The target is an HPt (histidine phosphotransfer) domain-containing protein from Nitrososphaerota, and the sequence used may be just one domain of it. The site is a mostly helical surface, with hydrophobic side chains bordered by charged and polar ones.

Target sequence: MGKGILNFMNSLLAGKFAEAERSLERMEKKSKTPEERRVIHALRGLLNAYQLDDRDSLIYRIFMDADPQENAREVLKALELHLKQLDKGSDGYFEAWSFILKNIKSLPIPHRLRAENQEEAS

The starting design is a 68-residue minibinder: MSPEEYLKKSGLTEEQKEQVLKEYNIYEKALEPIYKKLEKSPKGADFSKEELEESLQEILKKMVRRFQ

At the start, the binder's helix 2 lies against target L58, A78, L79 and H82. The following loop brings binder D46 and F47 to target L58, Y93 and W97, and helix 3 runs from target R38 past H82 to D87. All structures and binding changes here are computed by a model, and none is measured. Each candidate is compared with the parent sequence, meaning the best design so far, and mutations always refer to the binder.

The A45->K + K62->H variant's predicted affinity for the target drops sharply. In the parent, loop residue A45 only grazes target A49 and D54, while K62 on helix 3 hydrogen bonds to the backbone of target Q85. A shorter histidine might not reach that far, but the model cannot place this variant reliably, so neither mutation can be singled out.

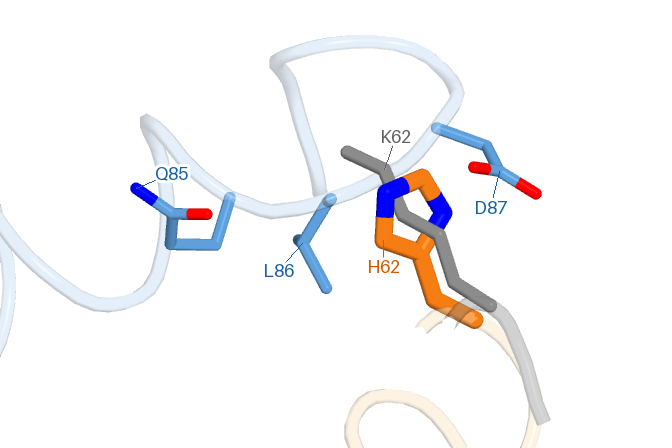
K62->H overlaid on the parent's pose near target Q85, L86 and D87, with the old side chain gray, the new one orange and target residues blue. Each close-up shows one of several predicted models, with close polar atoms joined by dashes; only those that persist from model to model count as bonds in the text.

S41->F + F47->M is predicted to bind far less strongly than the parent, and its docking is uncertain. In the parent's loop, S41 rests against target D56, and F47 sits among target L58, L79, Y93, F94 and W97. Methionine may fill that aromatic pocket less well than a flat ring, and phenylalanine is an awkward neighbor for an aspartate.

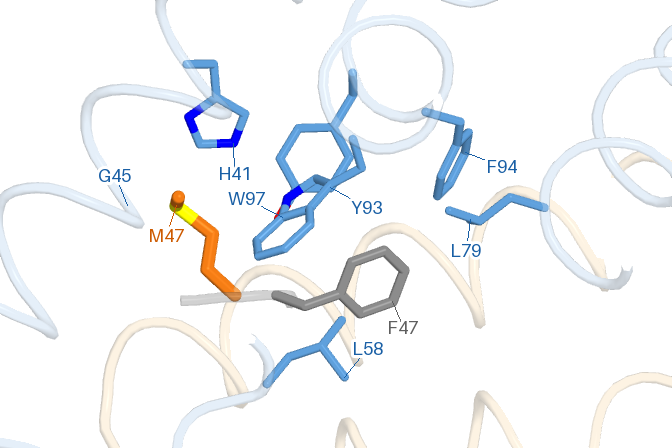
F47->M overlaid on the parent's pose among target L58, L79, Y93, F94 and W97.

For I34->Y + L38->M, the modelled interface binds much worse. Both positions are on helix 2, where the parent's I34 touches target A78 and L79 and its L38 touches target L58. Tyrosine may be too bulky for the isoleucine's space, though there is no dependable binding mode to check that against.

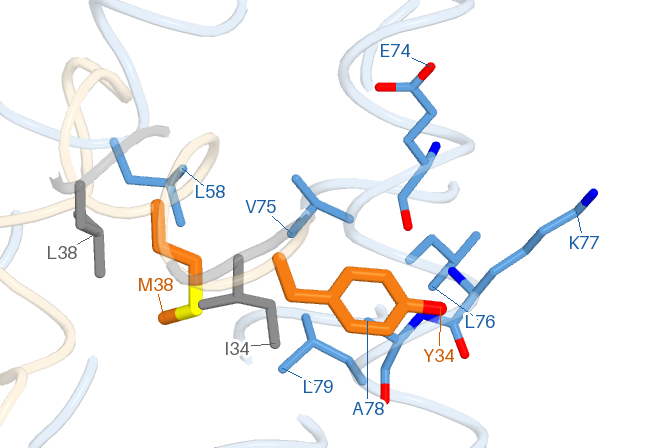
I34->Y + L38->M overlaid on the parent's pose near target L58, V75, A78 and L79.

After E51->S + E58->L, both on helix 3, the binder is expected to bind more loosely. E51 forms a salt bridge with target R38, hydrogen bonds to target H41 and lies against target H41 and Y93. Serine keeps only the Y93 contact, a plausible cause of the decline. Binder position 58 goes from brushing target L86 to making no lasting contact.

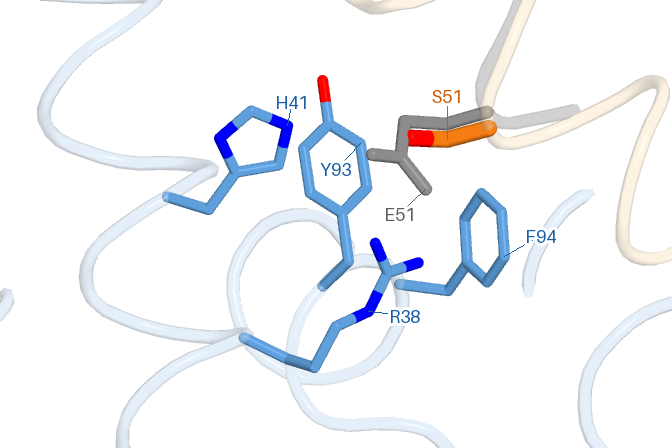
E51->S beside target R38, H41 and Y93.

Carrying K37->Y + S41->A, the binder is improved in predicted binding. On helix 2, K37 touches target L58, R61 and N71, with a salt bridge to target D65 and a hydrogen bond to N71. Tyrosine keeps L58 and R61, adds target I62 and V75, and hydrogen bonds to D65, so it seems to cover more hydrophobic surface while still serving the aspartate. Alanine at 41 largely withdraws from target D56, and binder E58 gains a hydrogen bond to the backbone of target D87. The credit belongs to the pair, and this becomes the parent sequence.

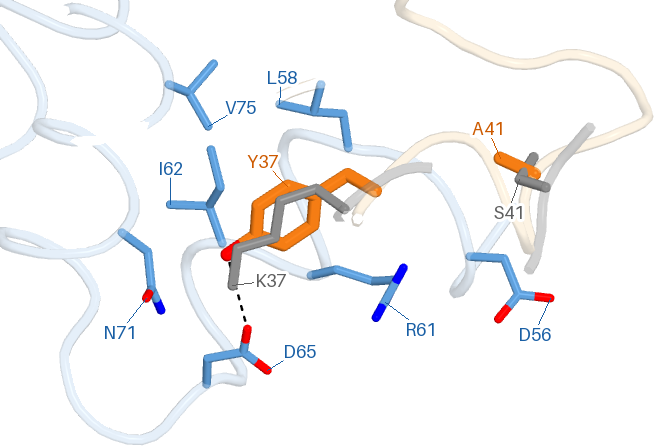
K37->Y + S41->A with target D56, L58, R61, I62, D65 and V75.

As far as predicted binding goes, P33->I + K40->H is highly detrimental, and the variant has no trustworthy placement. In the parent's helix 2, P33 meets target E74 and A78, while K40 hardly reaches target D56 and R61. Replacing a proline can change the course of a helix, which may matter as much as the contact itself.

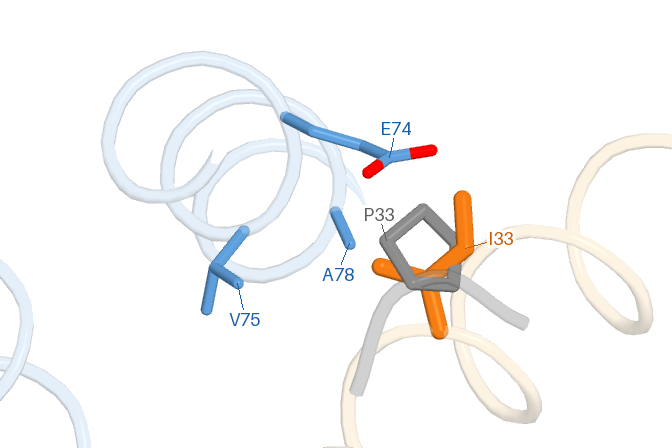
P33->I near target E74, V75 and A78.

The K43->N + D46->H variant's computed affinity falls steeply. Loop position 43 loses only a faint contact with target D54. Binder D46, however, hydrogen bonds to the backbone of target L58 and I59 while nestling against target L46, S57, L58 and W97. Histidine stays in the area and bonds to S57, but loses both backbone bonds. A small carboxylate is well suited to accepting hydrogen bonds from neighboring backbone NH groups, and the ring probably cannot copy that.

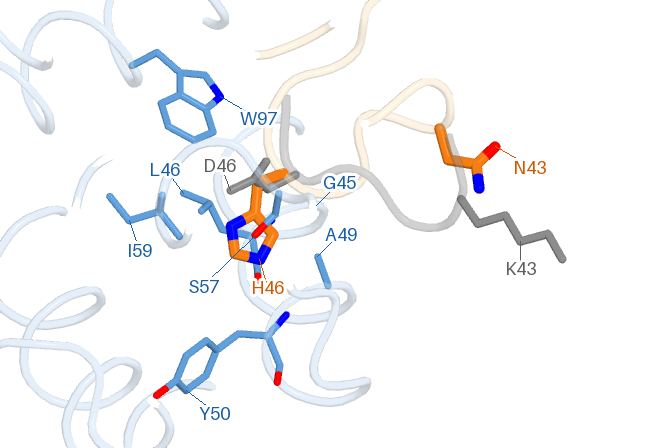
D46->H + K43->N near target L46, A49, S57, I59 and W97.

S48->Q + E51->Y is predicted to bind about as strongly as the parent. Loop position 48 bonds to target Y93 through its own backbone, which glutamine preserves. Tyrosine at 51 gives up the salt bridge but lies against target R38, H41 and Y93 and still hydrogen bonds to H41. Binder E54 picks up a salt bridge to R38, perhaps compensating. With no gain, the parent stays.

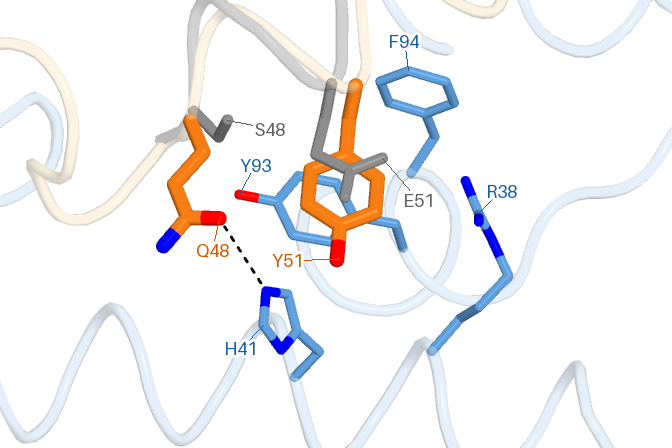
E51->Y + S48->Q beside target R38, H41 and Y93.

With Y27->S + I34->W, the predicted interface is far weaker. Y27 on helix 2 covers target L81, H82 and Q85 and hydrogen bonds to H82, whereas serine manages only a bond to Q85. Tryptophan at 34 reaches further than isoleucine, adding target L58 and V75, but binder F47 loses target L79 and binder L31 loses target A78. The big ring may be displacing its neighbors, on top of the loss at 27.

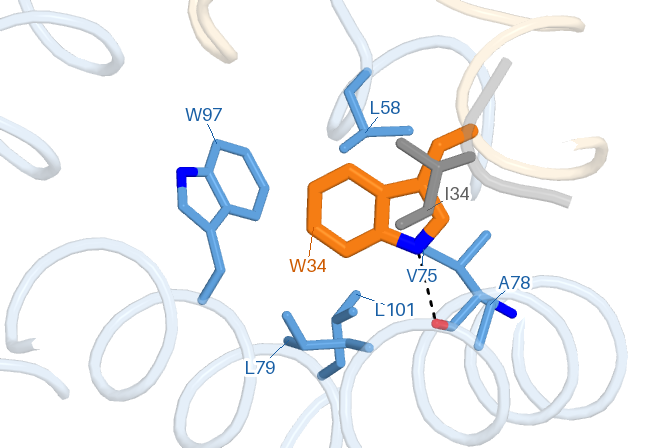
I34->W among target L58, V75, A78 and L79.

After Y37->F + L52->K, the binder likely binds much more loosely, and the model settles on no clear complex. Phenylalanine lacks the hydroxyl that the parent's Y37 offers target D65. Lysine puts a charge on helix 3 where L52 rests against target F94. Either could be costly.

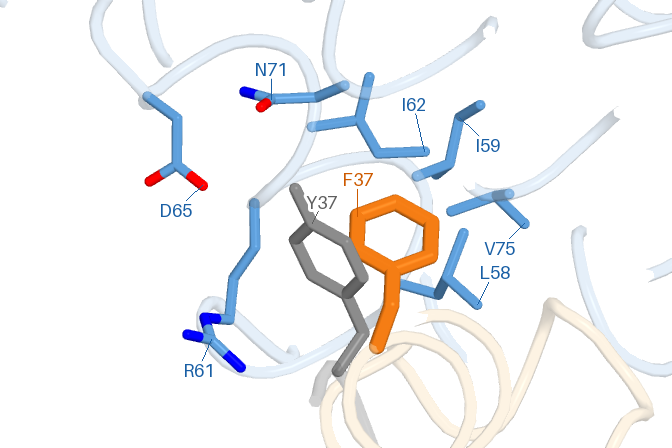
Y37->F overlaid on the parent's pose near target L58, R61, I62, D65 and V75.

Carrying L31->N + K36->Y on helix 2, the binder is impaired in modelled binding. L31 leans on target A78, but asparagine instead touches and hydrogen bonds to target H82, and binder Y27 loses its own hold on that histidine. The new bond thus seems to replace an existing one while giving up hydrophobic contact. Position 36 is peripheral with either side chain.

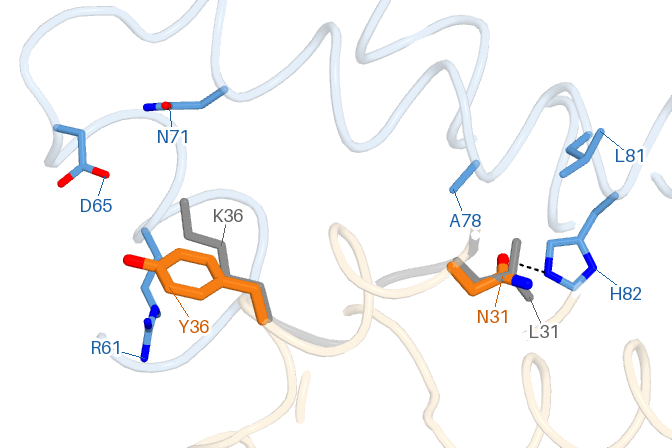
L31->N + K36->Y with target R61, D65, A78 and H82.

For predicted binding, E18->K + L56->K is beneficial. Position 18 on helix 2 has no stable target contact before or after, and on helix 3, K56 only skims target H82, which L56 lay against. Elsewhere, binder A30 gains target L81, binder L52 regains target H82, and binder K62 meets target D87. Binder E58 no longer sits close to D87, losing a hydrogen bond but also a like-charge pairing. The mutated residues' own contacts don't explain the gain, so a small resettling or the more positive charge may be responsible. Both mutations join the parent sequence.

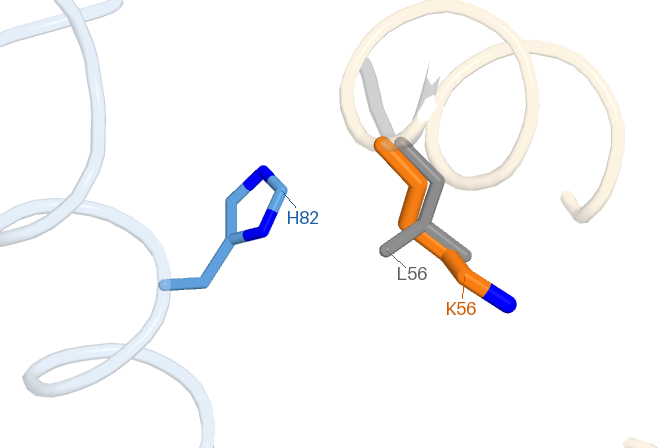
L56->K next to target H82.

The D46->V + E51->Y variant's predicted affinity decreases greatly. Valine touches target L46, A49, S57 and W97, but has no polar side chain to bond with the backbone of target L58 and I59. Y51 again lies against target R38, H41 and Y93, this time without the H41 hydrogen bond. Since E51->Y was tolerated in an earlier pairing, the valine is the stronger suspect.

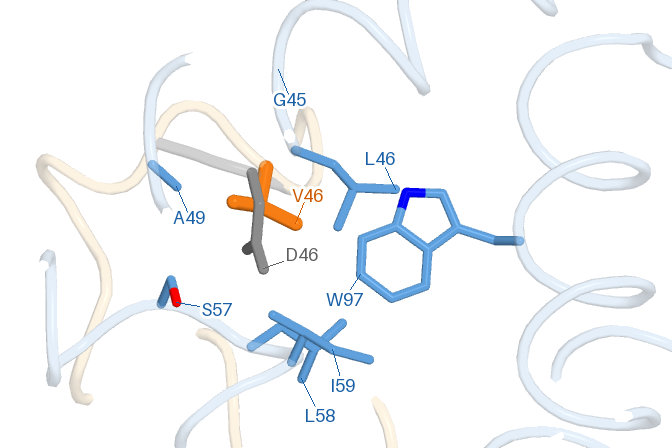
D46->V near target L46, A49, S57, L58, I59 and W97.

In the model, L38->H + F47->H binds far less strongly than the parent. Binder L38 has little contact to lose by now, but F47 still occupies the pocket of target L58, L79, Y93, F94 and W97. Histidine there retains only a slight touch on Y93, and neighboring binder D46 loses target L46 and S57. A smaller, polar ring appears to be a poor match for this greasy pocket.

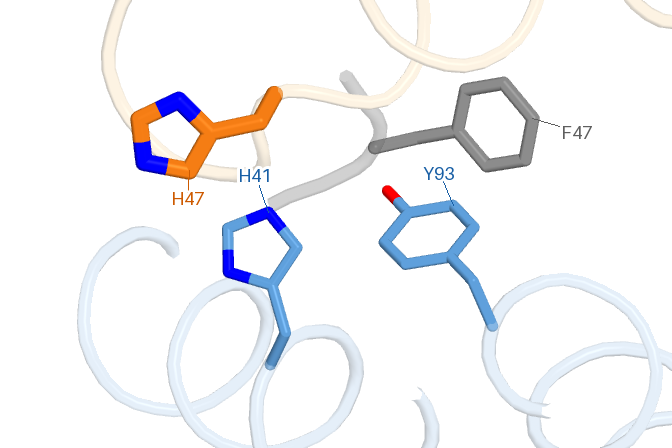
F47->H near target H41 and Y93, with the parent binder overlaid on the new pose.

For D46->I + R65->K, the computed interface binds much worse. Isoleucine touches target G45, L46 and W97 but, like valine, gives up the bonds to the backbone of target L58 and I59. On helix 3, lysine fails to keep R65's salt bridge to target D87 despite carrying the same charge, possibly because its reach is shorter. Both losses may contribute.

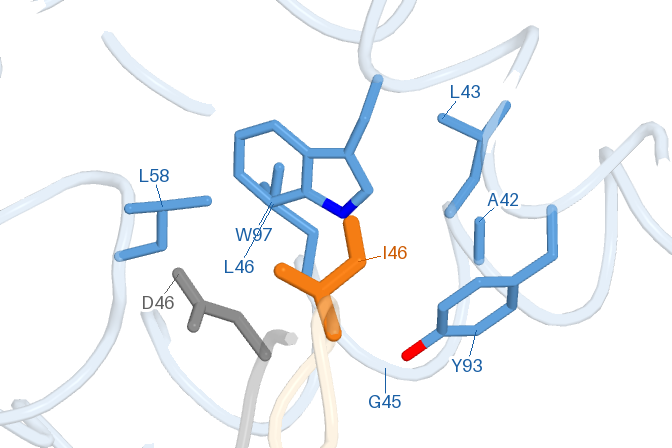
D46->I near target G45, L46, L58 and W97.

After L31->F + I34->G, binding is expected to be far looser, with no reliable docked arrangement. In the parent, both residues cover target A78, and I34 also reaches target L79. Glycine removes that side chain and tends to destabilize a helix, and a larger ring at 31 evidently does not make up for it.

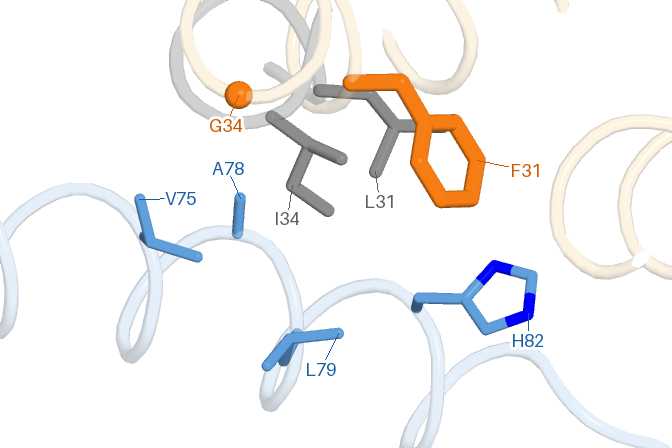
I34->G + L31->F overlaid on the parent's pose near target V75, A78, L79 and H82.

Carrying D46->S + K62->R, the binder is impaired in predicted binding, though less severely than in the other candidates mutated at 46. Serine keeps contact with target L46 and W97, but it too loses the bonds to the backbone of target L58 and I59. Arginine at 62 preserves the bond to the target Q85 backbone and adds a salt bridge to target D87. That bridge, or serine's small size, may soften the loss.

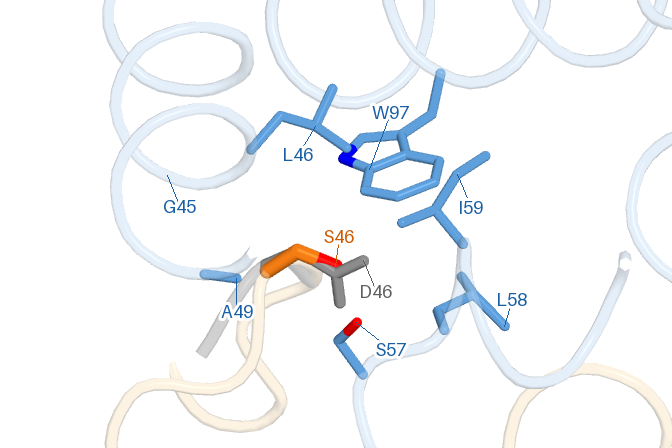
D46->S near target L46, S57, L58, I59 and W97.

As far as modelled binding goes, Y27->W + K40->N is strongly detrimental. Tryptophan still lies against target H82 and Q85, but loses target L81 and the hydrogen bond to H82. Position 40 is marginal before and after, so the likelier explanation is that an aromatic ring alone cannot replace tyrosine's shape and hydroxyl.

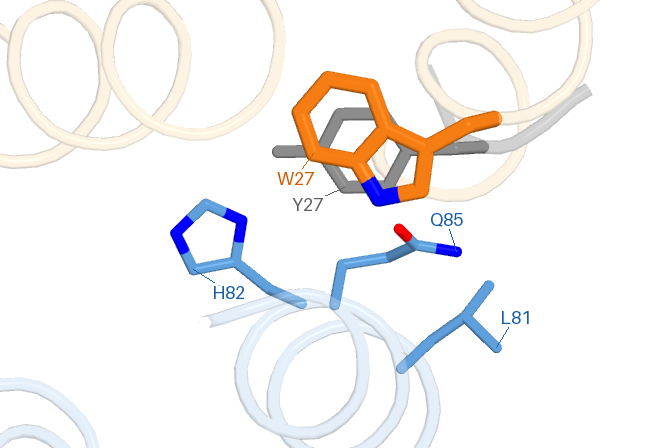
Y27->W beside target L81, H82 and Q85.

The Y27->R + P33->V variant's predicted affinity is much reduced, and its position on the target is unresolved. Arginine replaces the ring covering target L81, H82 and Q85 with a flexible, charged side chain, and valine replaces the proline facing target E74 and A78. Both positions have featured in other large losses, so the blame cannot be divided.

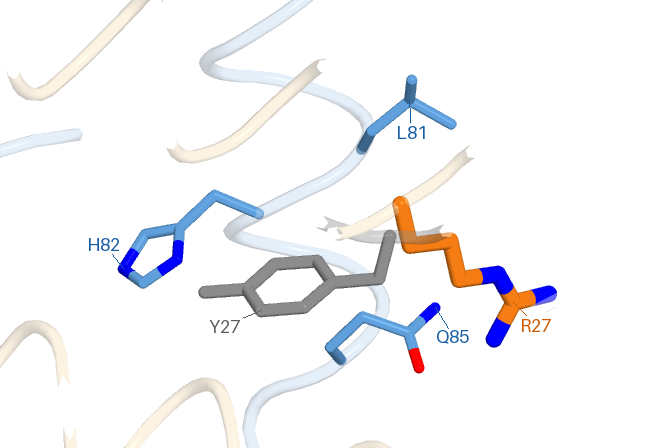
Y27->R overlaid on the parent's pose near target L81, H82 and Q85.

The best design overall carries E18->K + K37->Y + S41->A + L56->K. It is predicted to bind far better than the start, with a confidently modelled interface.

Final sequence: MSPEEYLKKSGLTEEQKKQVLKEYNIYEKALEPIYKYLEKAPKGADFSKEELEESKQEILKKMVRRFQ

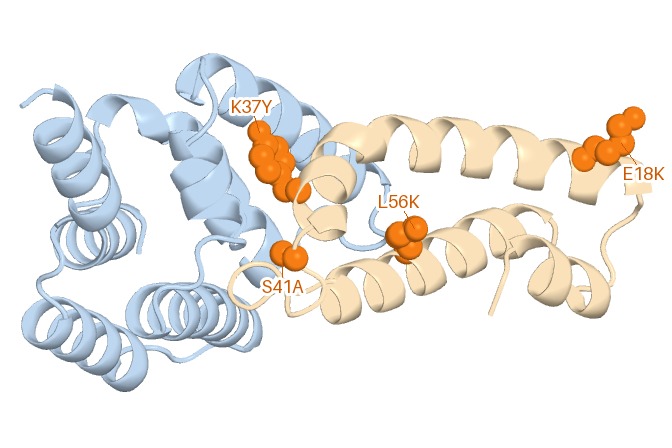
The whole final complex, with the target pale blue, the binder pale orange and side chains that differ from the start as orange spheres.

So what does this target want? Every mutation came paired with another, so the case for any single position is an inference. The predictions most consistently favor a loop with aspartate at binder 46, bonding to the backbone of target L58 and I59, next to phenylalanine at 47 in the pocket around target Y93, F94 and W97.

On helix 2, they favor tyrosine at 27 against target H82 and tyrosine at 37 over target L58, R61, I62 and V75. Between those, leucine at 31, proline at 33 and isoleucine at 34 suit the surface around target A78. On helix 3, position 51 seems to need a side chain long enough to engage target R38 and H41, either glutamate or tyrosine. The favored design also keeps leucine at 52 against target F94, serine at 55 bonding to target H82, and basic residues at 62 and 65 near target D87.

The predictions argue against trading the aspartate's backbone bonds for hydrophobic contact, putting a polar residue in the phenylalanine pocket, making position 34 much larger or smaller, and replacing either helix 2 tyrosine, even with another aromatic.